User: The target is a WbqC family protein with this sequence: MRVVILQPMYLPWIGYFGLIDIADVFVFYDDVQFVGSSWQQRNRIKISNGNWIWLTVPVMKKFGQKINEVKINNNKNWAKKHWKSIFYAYTRAPYFKDYSDVFEKFYKRRWEYIVDLNVTIIKEICKLLGLDSTKFIFSSQLNVEGKKTDRLINILNKIGADEYISGPGAKAYIEPEKFKKAGIKLYWFEFNHPVYPQLYGEFIPYLSIIDLLFNMGDRSLEVIREGEKNALKRDPRT

The starting nanobody, numbered sequentially along its chain, is: DVQLQESGGGLVQAGGSLRLSCAASGSLVSMFVAGWWRQAPGKEREFVARIWKTGRIQLADSVKGRFTISIDSAENTLALQMNRLKPEDTAVYYCFALDDDVYWGQGTQVTVSS

Predicted complex (target, then binder):
């Protein structure tokens, strides 16, 4: 059983969905410390001048709070601003009208917790992509102790995992020898970012998934799967 | 809130057979995955067999051709038929199921004597 453990992110980039596609079980890591000005609250879209901008969900600032404790700051008109930015950026995309009603709905609804916003959008995007074979679980529901690599191992043992897939950004954090001792194979996900037709001139990689979805529509999963080819690199120490 | 209870463990001579059963308080056929793990003394827990909601079956290489896994939907039980048992199969066998949550049984001892 192949598992990914990753923080819920706002409008994640296409590789996030590549990780969901590869996993049998995807664990939302919702009970770890929130990191401000990170992918947990913001992502990038391409705009008509050929540049990109941040869409940042404003949050109520509290030191040391967990992701599932973070409240959205609804005293700011962020939802209307984000939808307006998305509309102007993508209204001319080939598949924008096919998805616009679904995405507009997220910005007309009130959200109290950022985790609910992020997870609801991620799950809806999975449906739009045709990703229906992956089971989602929250780390907070597992009642698992520990920190860093030890906690990852304890989660993996709790859910009966035999393979773990990590993004390469966690290489400084993860201790591969602990995976070997637990009998868990460690893989690094080295996603090969595909190029696809994109608005506004020169291709910009690592944008939000909505850039792909609005430009490629029902072929978006095919594009993601091109990036997955040969992406799994087994750590030799496991 | 699903509870799993194993039965059918015991002492058997090498070459013999045992059938493990796991009774569940919730529907097993609706689980994303259900299966069996085992743990020998001083060793890490090891995968034995699983069945996915799709009906796909996986067996560990060490038990292929000797063990079979099935769900009895009428009795709502997960079964592990263990044939041609070896001393190396001696372990505590745990029933496992996963869907929106994760469930483990308490385990049943299997001892294979030479």
């Amino acid at each position: 059983m192949r598992v990914v453990i990753l923080q819920p992110m706002y409008l994640p980039w296409i590789g996030y969905f590549g990780l969901i596609d590869i996993a049998d079980v995807f664990v939302f890591y919702d009970d770890v410390q929130f990191v401000g000005s990170s992918w947990q609250q913001r992502n990038r879209i391409k705009i008509s001048n050929g540049n990109w901008i941040w869409l940042t969900v404003p949050v109520m600032k509290k030191f040391g709070q967990k992701i599932n404790e973070v409240k959205i700051n609804n005293n700011k008109n962020w939802a209307k601003k984000h939808w307006k930015s998305i509309f102007y950026a993508y209204t001319r995309a080939p598949y924008f009208k096919d998805y616009s009603d679904v995405f507009e709905k997220f910005y007309k609804r009130r959200w109290e917790y950022i985790v609910d916003l992020n997870v609801t959008i991620i799950k809806e995007i999975c449906k739009l992509l045709g990703l229906d074979s992956t089971k989602f679980i929250f780390s907070s529901q597992l009642n698992v102790e520990g920190k860093k690599t030890d906690r990852l191992i304890n989660i993996l043992n709790k859910i009966g995992a035999d393979e773990y897939i990590s993004g390469p950004g966690a290489k400084a954090y993860i201790e591969p020898e602990k995976f070997k001792k637990a009998g868990i194979k460690l893989y690094w996900f080295e996603f090969n970012h595909p190029v696809y037709p994109q608005l506004y001139g020169e291709f910009i990689p690592y944008l939000s998934i909505i850039d792909l979805l609005f430009n490629m529509g029902d072929r978006s999963l095919e594009v993601i799967r091109e990036g997955e080819k040969n992406a799994l690199k087994r750590d030799p120490r496991t | 809130d699903v509870q799993l209870q194993e039965s059918g463990g015991g002492l058997v001579q090498a070459g013999g057979s045992l059938r493990l059963s796991c009774a569940a308080s919730g529907s097993l056929v609706s689980m994303f995955v259900a299966g069996w793990w085992r743990q020998a003394p001083g060793k890490e827990r090891e995968f034995v067999a699983r069945i996915w909601k799709t009906g796909r079956i996986q067996l560990a290489d060490s038990v292929k051709g000797r063990f079979t896994i099935s769900i009895d939907s009428a009795e709502n039980t997960l079964a592990l038929q263990m044939n041609r048992l070896k001393p190396e199969d001696t372990a505590v066998y745990y029933c496992f199921a996963l869907d929106d949550d994760v469930y483990w049984g308490q385990g049943t001892q299997v001892t294979v004597s030479s």

Reply: All structures and binding outcomes discussed here are computed, not measured.

User: Are F to L at position 96 and D to T at position 100 likely to make the binder stickier?

Reply: No, likely far less sticky, so the starting design remains the running best. There, F96 rests against target I159 and G160, while D100 forms a salt bridge with target K135 and a backbone hydrogen bond to target Q141. The variant has no reliable pose to show which swap hurts.

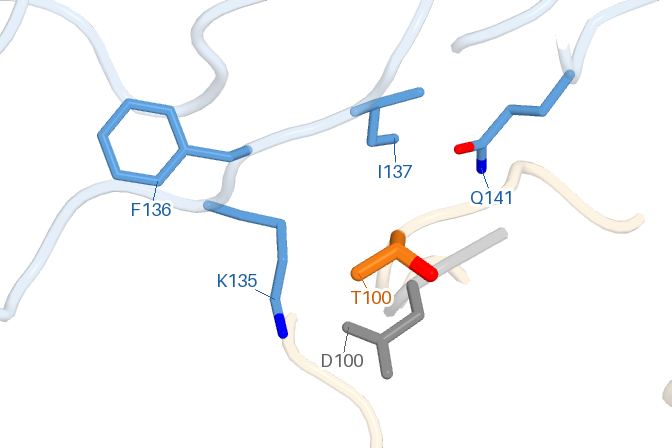
D to T at position 100 is overlaid on the earlier pose near target K135 and Q141, with the old side chain gray, the new orange and target residues blue. In every panel, a dashed line is a polar contact in that particular model; the discussion ignores those that don't recur across predictions.

User: Is a variant with R to F at position 50, W to Y at position 52 and F to L at position 96 worth pursuing?

Reply: Yes, it is predicted to bind better and becomes the running best. F50 keeps arginine's contact with target M1 but gives up its salt bridge to target D162. Where W52 only grazes target D24, Y52 lies against it and hydrogen-bonds to the target's M1 backbone. L96 makes less contact than F96, while binder W37 gains a hydrogen bond to the target's G160 backbone. These new bonds may outweigh the losses, though no swap is isolated.

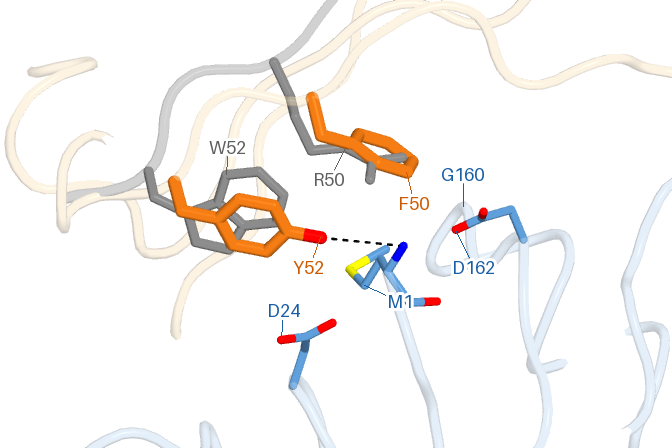
R to F at position 50 and W to Y at position 52 appear beside target M1, D24 and D162.

User: Say what D to Q at position 99 and D to Y at position 100 do to the interaction.

Reply: They are predicted to loosen it greatly, leaving no dependable pose. Both CDR3 aspartates in the running best pair with target K135, so removing both charges probably costs that attraction.

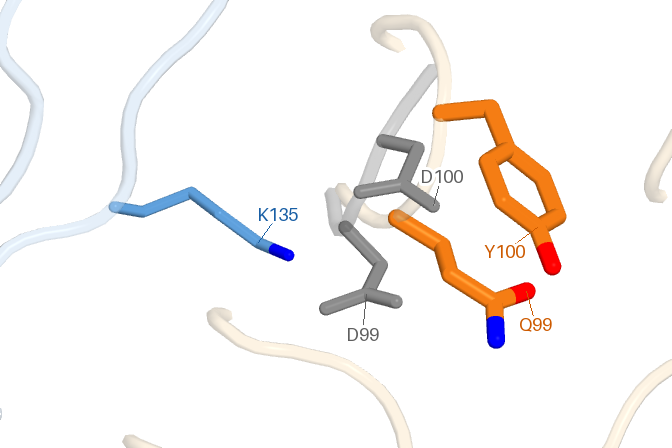
D to Q at position 99 and D to Y at position 100 are overlaid on the earlier pose near target K135.

User: What affinity change is expected from Q to R at position 58 and D to Q at position 100?

Reply: A large decrease, with no trustworthy placement. Binder Q58 hydrogen-bonds to the target's D162 and M1 backbone, a fit the longer arginine may disrupt. Neutral Q100 also cannot replace the salt bridge to target K135.

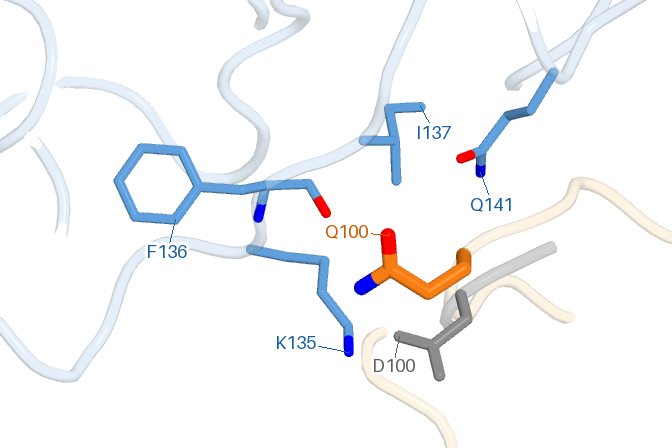
D to Q at position 100 is overlaid on the earlier pose near target K135 and Q141.

User: Are V to T at position 33 and F to R at position 50 likely to make the binder stickier?

Reply: No, likely less sticky. Position 33 only brushes target M1 either way. R50 regains the salt bridge to target D162 and bonds to the target's G160 backbone, but binder W37 loses its own bond there and its packing against D162. Binder E44 also leaves target K181. The salt bridge apparently fails to repay these losses.

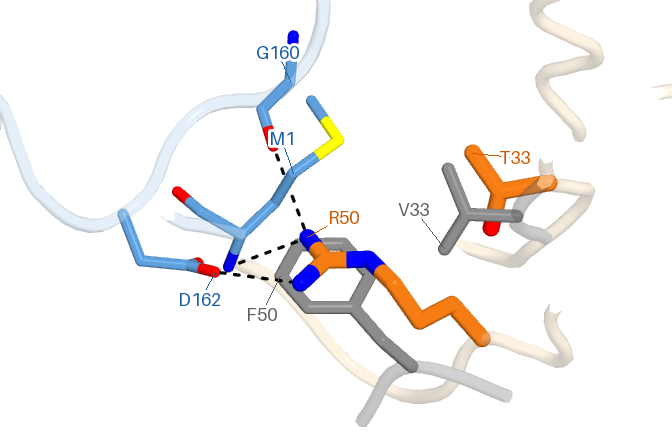
V to T at position 33 and F to R at position 50 appear with target M1, G160 and D162.

User: Is a variant with F to Y at position 50, Y to F at position 52 and D to V at position 101 worth pursuing?

Reply: No, it is predicted to bind worse. Y50 adds a hydrogen bond to the target's G160 backbone, but F52, lacking a hydroxyl, loses the one to target M1. V101 drops a faint contact with target Q141. The missing bond is a plausible cause, though the swaps cannot be separated.

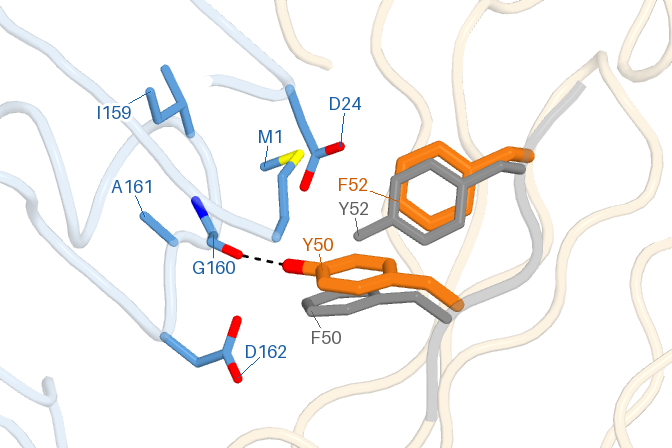
F to Y at position 50 and Y to F at position 52 appear with target M1, D24 and G160.

User: Say what F to R at position 32, F to S at position 50 and V to F at position 102 do to the interaction.

Reply: They loosen it sharply in the prediction, and no clear pose emerges. In the running best, F32 covers target D24, V25 and K135, F50 meets target M1, and V102 touches target K158 and I159. Losing two rings probably strips away packing, while F102 may crowd its site.

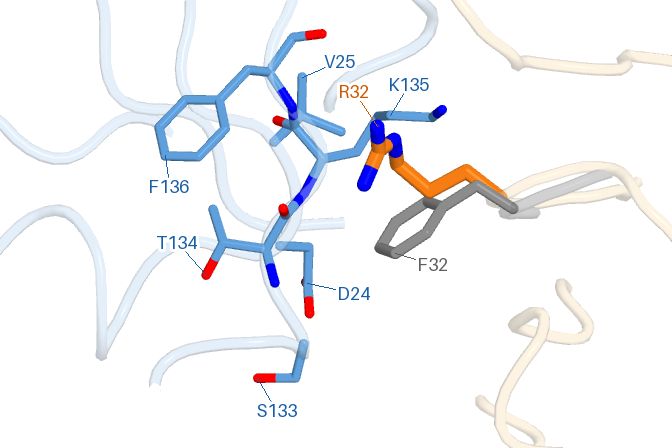
F to R at position 32 is overlaid on the earlier pose near target D24, V25 and K135.

User: What affinity change is expected from F to L at position 50, Y to G at position 52 and D to K at position 99?

Reply: A large decrease, without a credible pose. Both rings that meet target M1 disappear, and lysine may repel target K135 where aspartate attracts it.

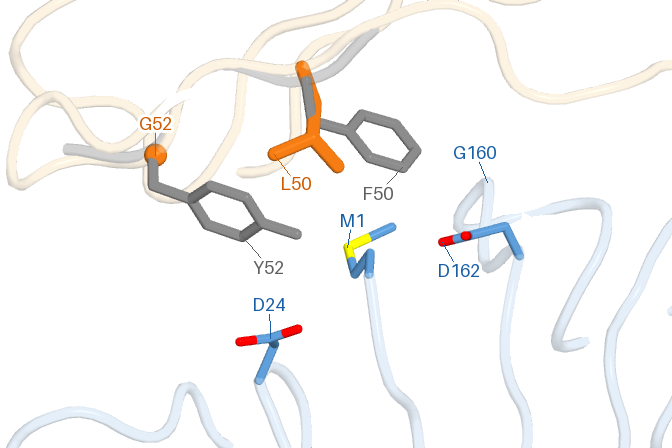
F to L at position 50 and Y to G at position 52 are overlaid on the earlier pose near target M1 and D24.

User: Are F to Y at position 50 and D to N at position 99 likely to make the binder stickier?

Reply: Yes, likely stickier, and this becomes the running best. Y50 stays against target M1 and takes over binder W37's hydrogen bond to the target's G160 backbone. N99 replaces a salt bridge to target K135 with a hydrogen bond, while D100 keeps its charge pairing. Binder R45 also gains contact with target N157. Either swap could drive the gain, but Y50 now looks an unlikely culprit in its earlier setback alongside F52 and V101.

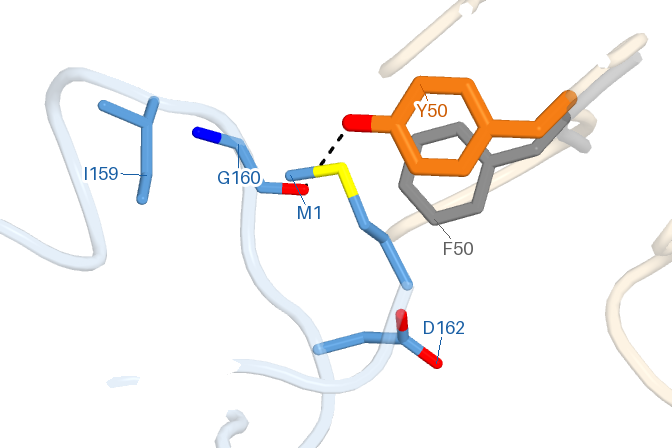
F to Y at position 50 appears beside target M1 and G160.

User: Is a variant with F to Y at position 32 and Q to N at position 58 worth pursuing?

Reply: No, it is predicted to bind far worse. Y32 keeps the ring's packing and adds hydrogen bonds to the target backbone at D24 and S133, but the shorter N58 loses the bonds to target M1 and D162. That loss may dominate, or burying the new hydroxyl may be costly.

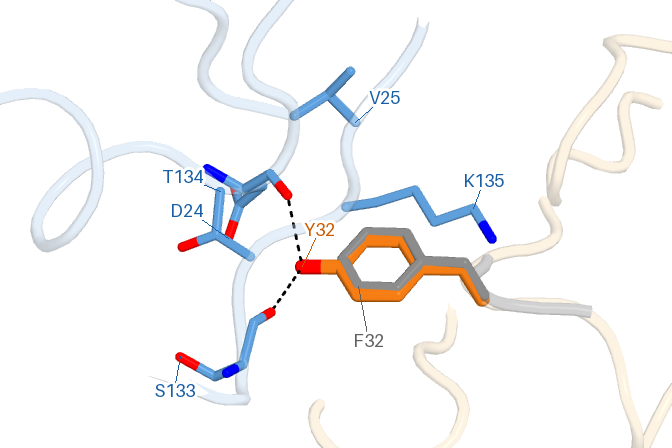
F to Y at position 32 appears with target D24, V25, S133 and K135.

User: Say what Y to L at position 50, L to H at position 98 and D to Q at position 100 do to the interaction.

Reply: They are expected to loosen it severely, and the pose is uncertain. The binder loses the hydroxyl that bonds to target G160 and the charge that pairs with target K135. Polar histidine may also suit the target's greasy I159 less well than leucine does.

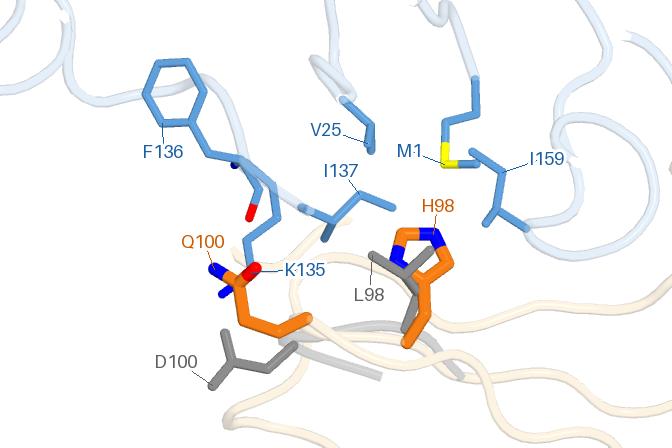
L to H at position 98 and D to Q at position 100 are overlaid on the earlier pose near target K135 and I159.

User: What affinity change is expected from F to L at position 32 and R to H at position 56?

Reply: A large decrease, with no reliable placement. Binder F32 rests on target D24, V25 and K135, and binder R56 forms a salt bridge with that same D24. A smaller leucine and a mostly neutral histidine probably weaken this patch together.

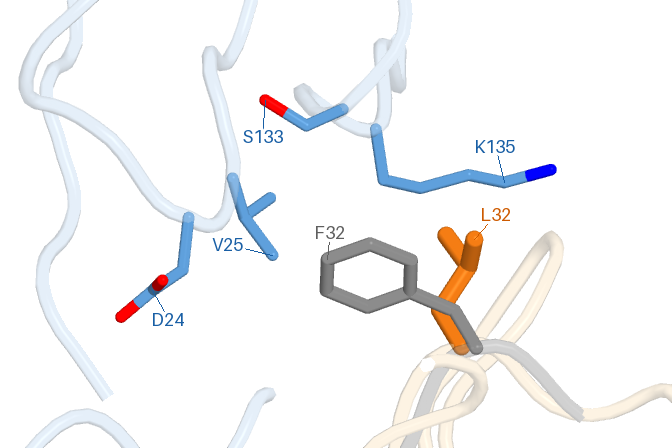
F to L at position 32 is overlaid on the earlier pose near target D24, V25 and K135.

User: Are L to W at position 98 and N to Q at position 99 likely to make the binder stickier?

Reply: No, likely less sticky. W98 extends leucine's contact with target I159 to target M1, V25, K135 and I137. However, Q99 loses the hydrogen bond to K135, binder D100 loses its salt bridge, and binder Y52 and V102 shed some packing. The bulky ring may displace its neighbours, or glutamine may fit poorly.

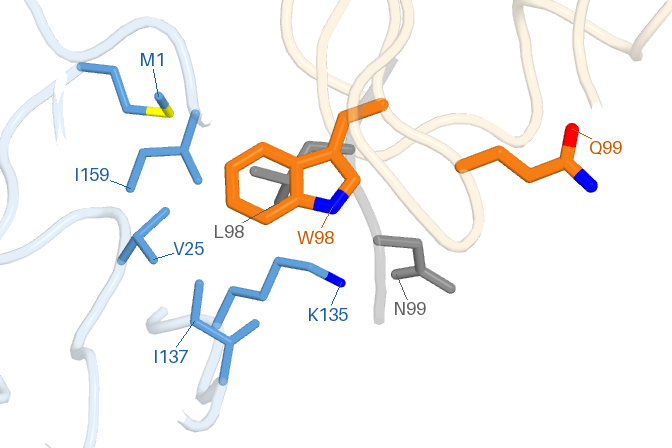
L to W at position 98 and N to Q at position 99 appear with target V25, K135, I137 and I159.

User: Is a variant with Y to W at position 50, N to P at position 99 and D to S at position 100 worth pursuing?

Reply: No, its predicted binding is far worse, with no settled pose. Both side chains that bond to target K135 are gone, as is the hydroxyl reaching target G160. Proline may also distort CDR3.

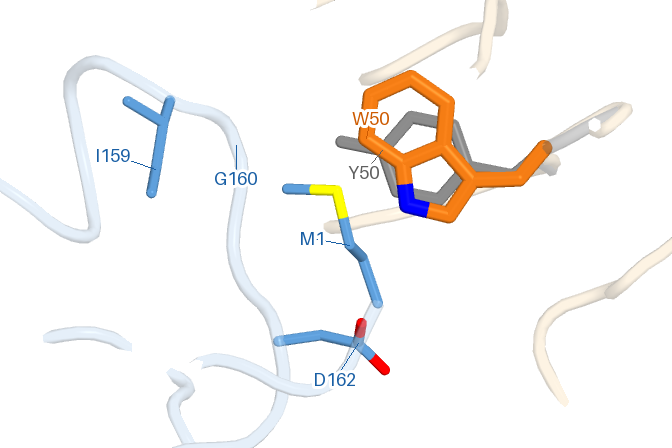
Y to W at position 50 is overlaid on the earlier pose near target M1 and G160.

User: Say what Y to H at position 52 and L to R at position 96 do to the interaction.

Reply: They are predicted to loosen it greatly, leaving no convincing pose. Histidine may fall short of Y52's bond to the target's M1 backbone. L96 skims target K158, I159 and G160, where a long, positive arginine could crowd the surface or repel the lysine.

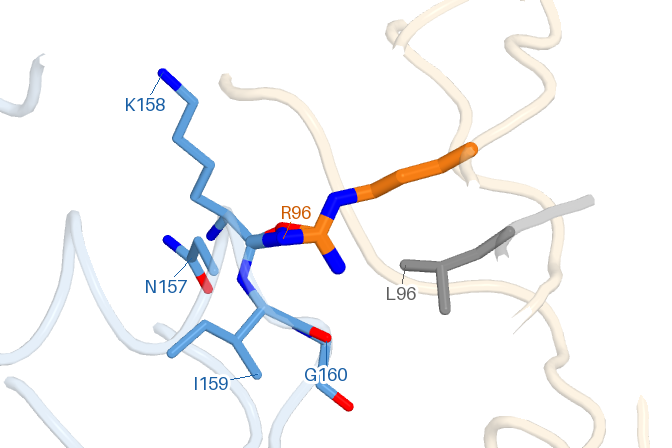
L to R at position 96 appears near target K158, I159 and G160.

User: Which design is best overall?

Reply: The best predicted binder improves on the start through R to Y at position 50, W to Y at position 52, F to L at position 96 and D to N at position 99: DVQLQESGGGLVQAGGSLRLSCAASGSLVSMFVAGWWRQAPGKEREFVAYIYKTGRIQLADSVKGRFTISIDSAENTLALQMNRLKPEDTAVYYCLALNDDVYWGQGTQVTVSS

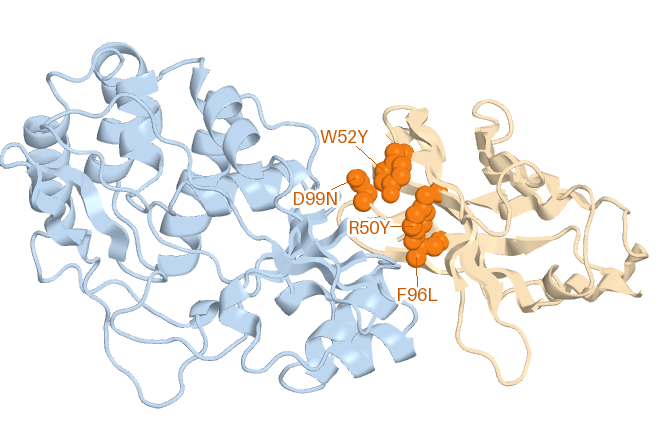
The whole complex shows the target in pale blue and the binder in pale orange, with side chains that differ from the start as orange spheres.

User: What does this target want from a binder?

Reply: The predictions favor packing combined with hydrogen bonds to the target's exposed backbone. Tyrosines at binder positions 50 and 52 do both around target M1 and G160, and glutamine at 58 reaches target M1 and D162. Target D24 suits phenylalanine at 32 and arginine at 56. Target K135 favors aspartate at 100 and accepts neutral asparagine at 99. Modest hydrophobic side chains at 96, 98 and 102 suit target K158 and I159, with the binder's framework residues W37, R45 and W104 holding the same stretch.

The predictions argue against removing the binder's D100 charge, replacing F32 or Y52, shortening Q58, enlarging L98, or placing positive charge at 50, 96 or 99. Every variant combines swaps, so each of these preferences is an inference. Extra contacts are not enough on their own, since several variants gain some, lose established ones and are predicted to bind worse.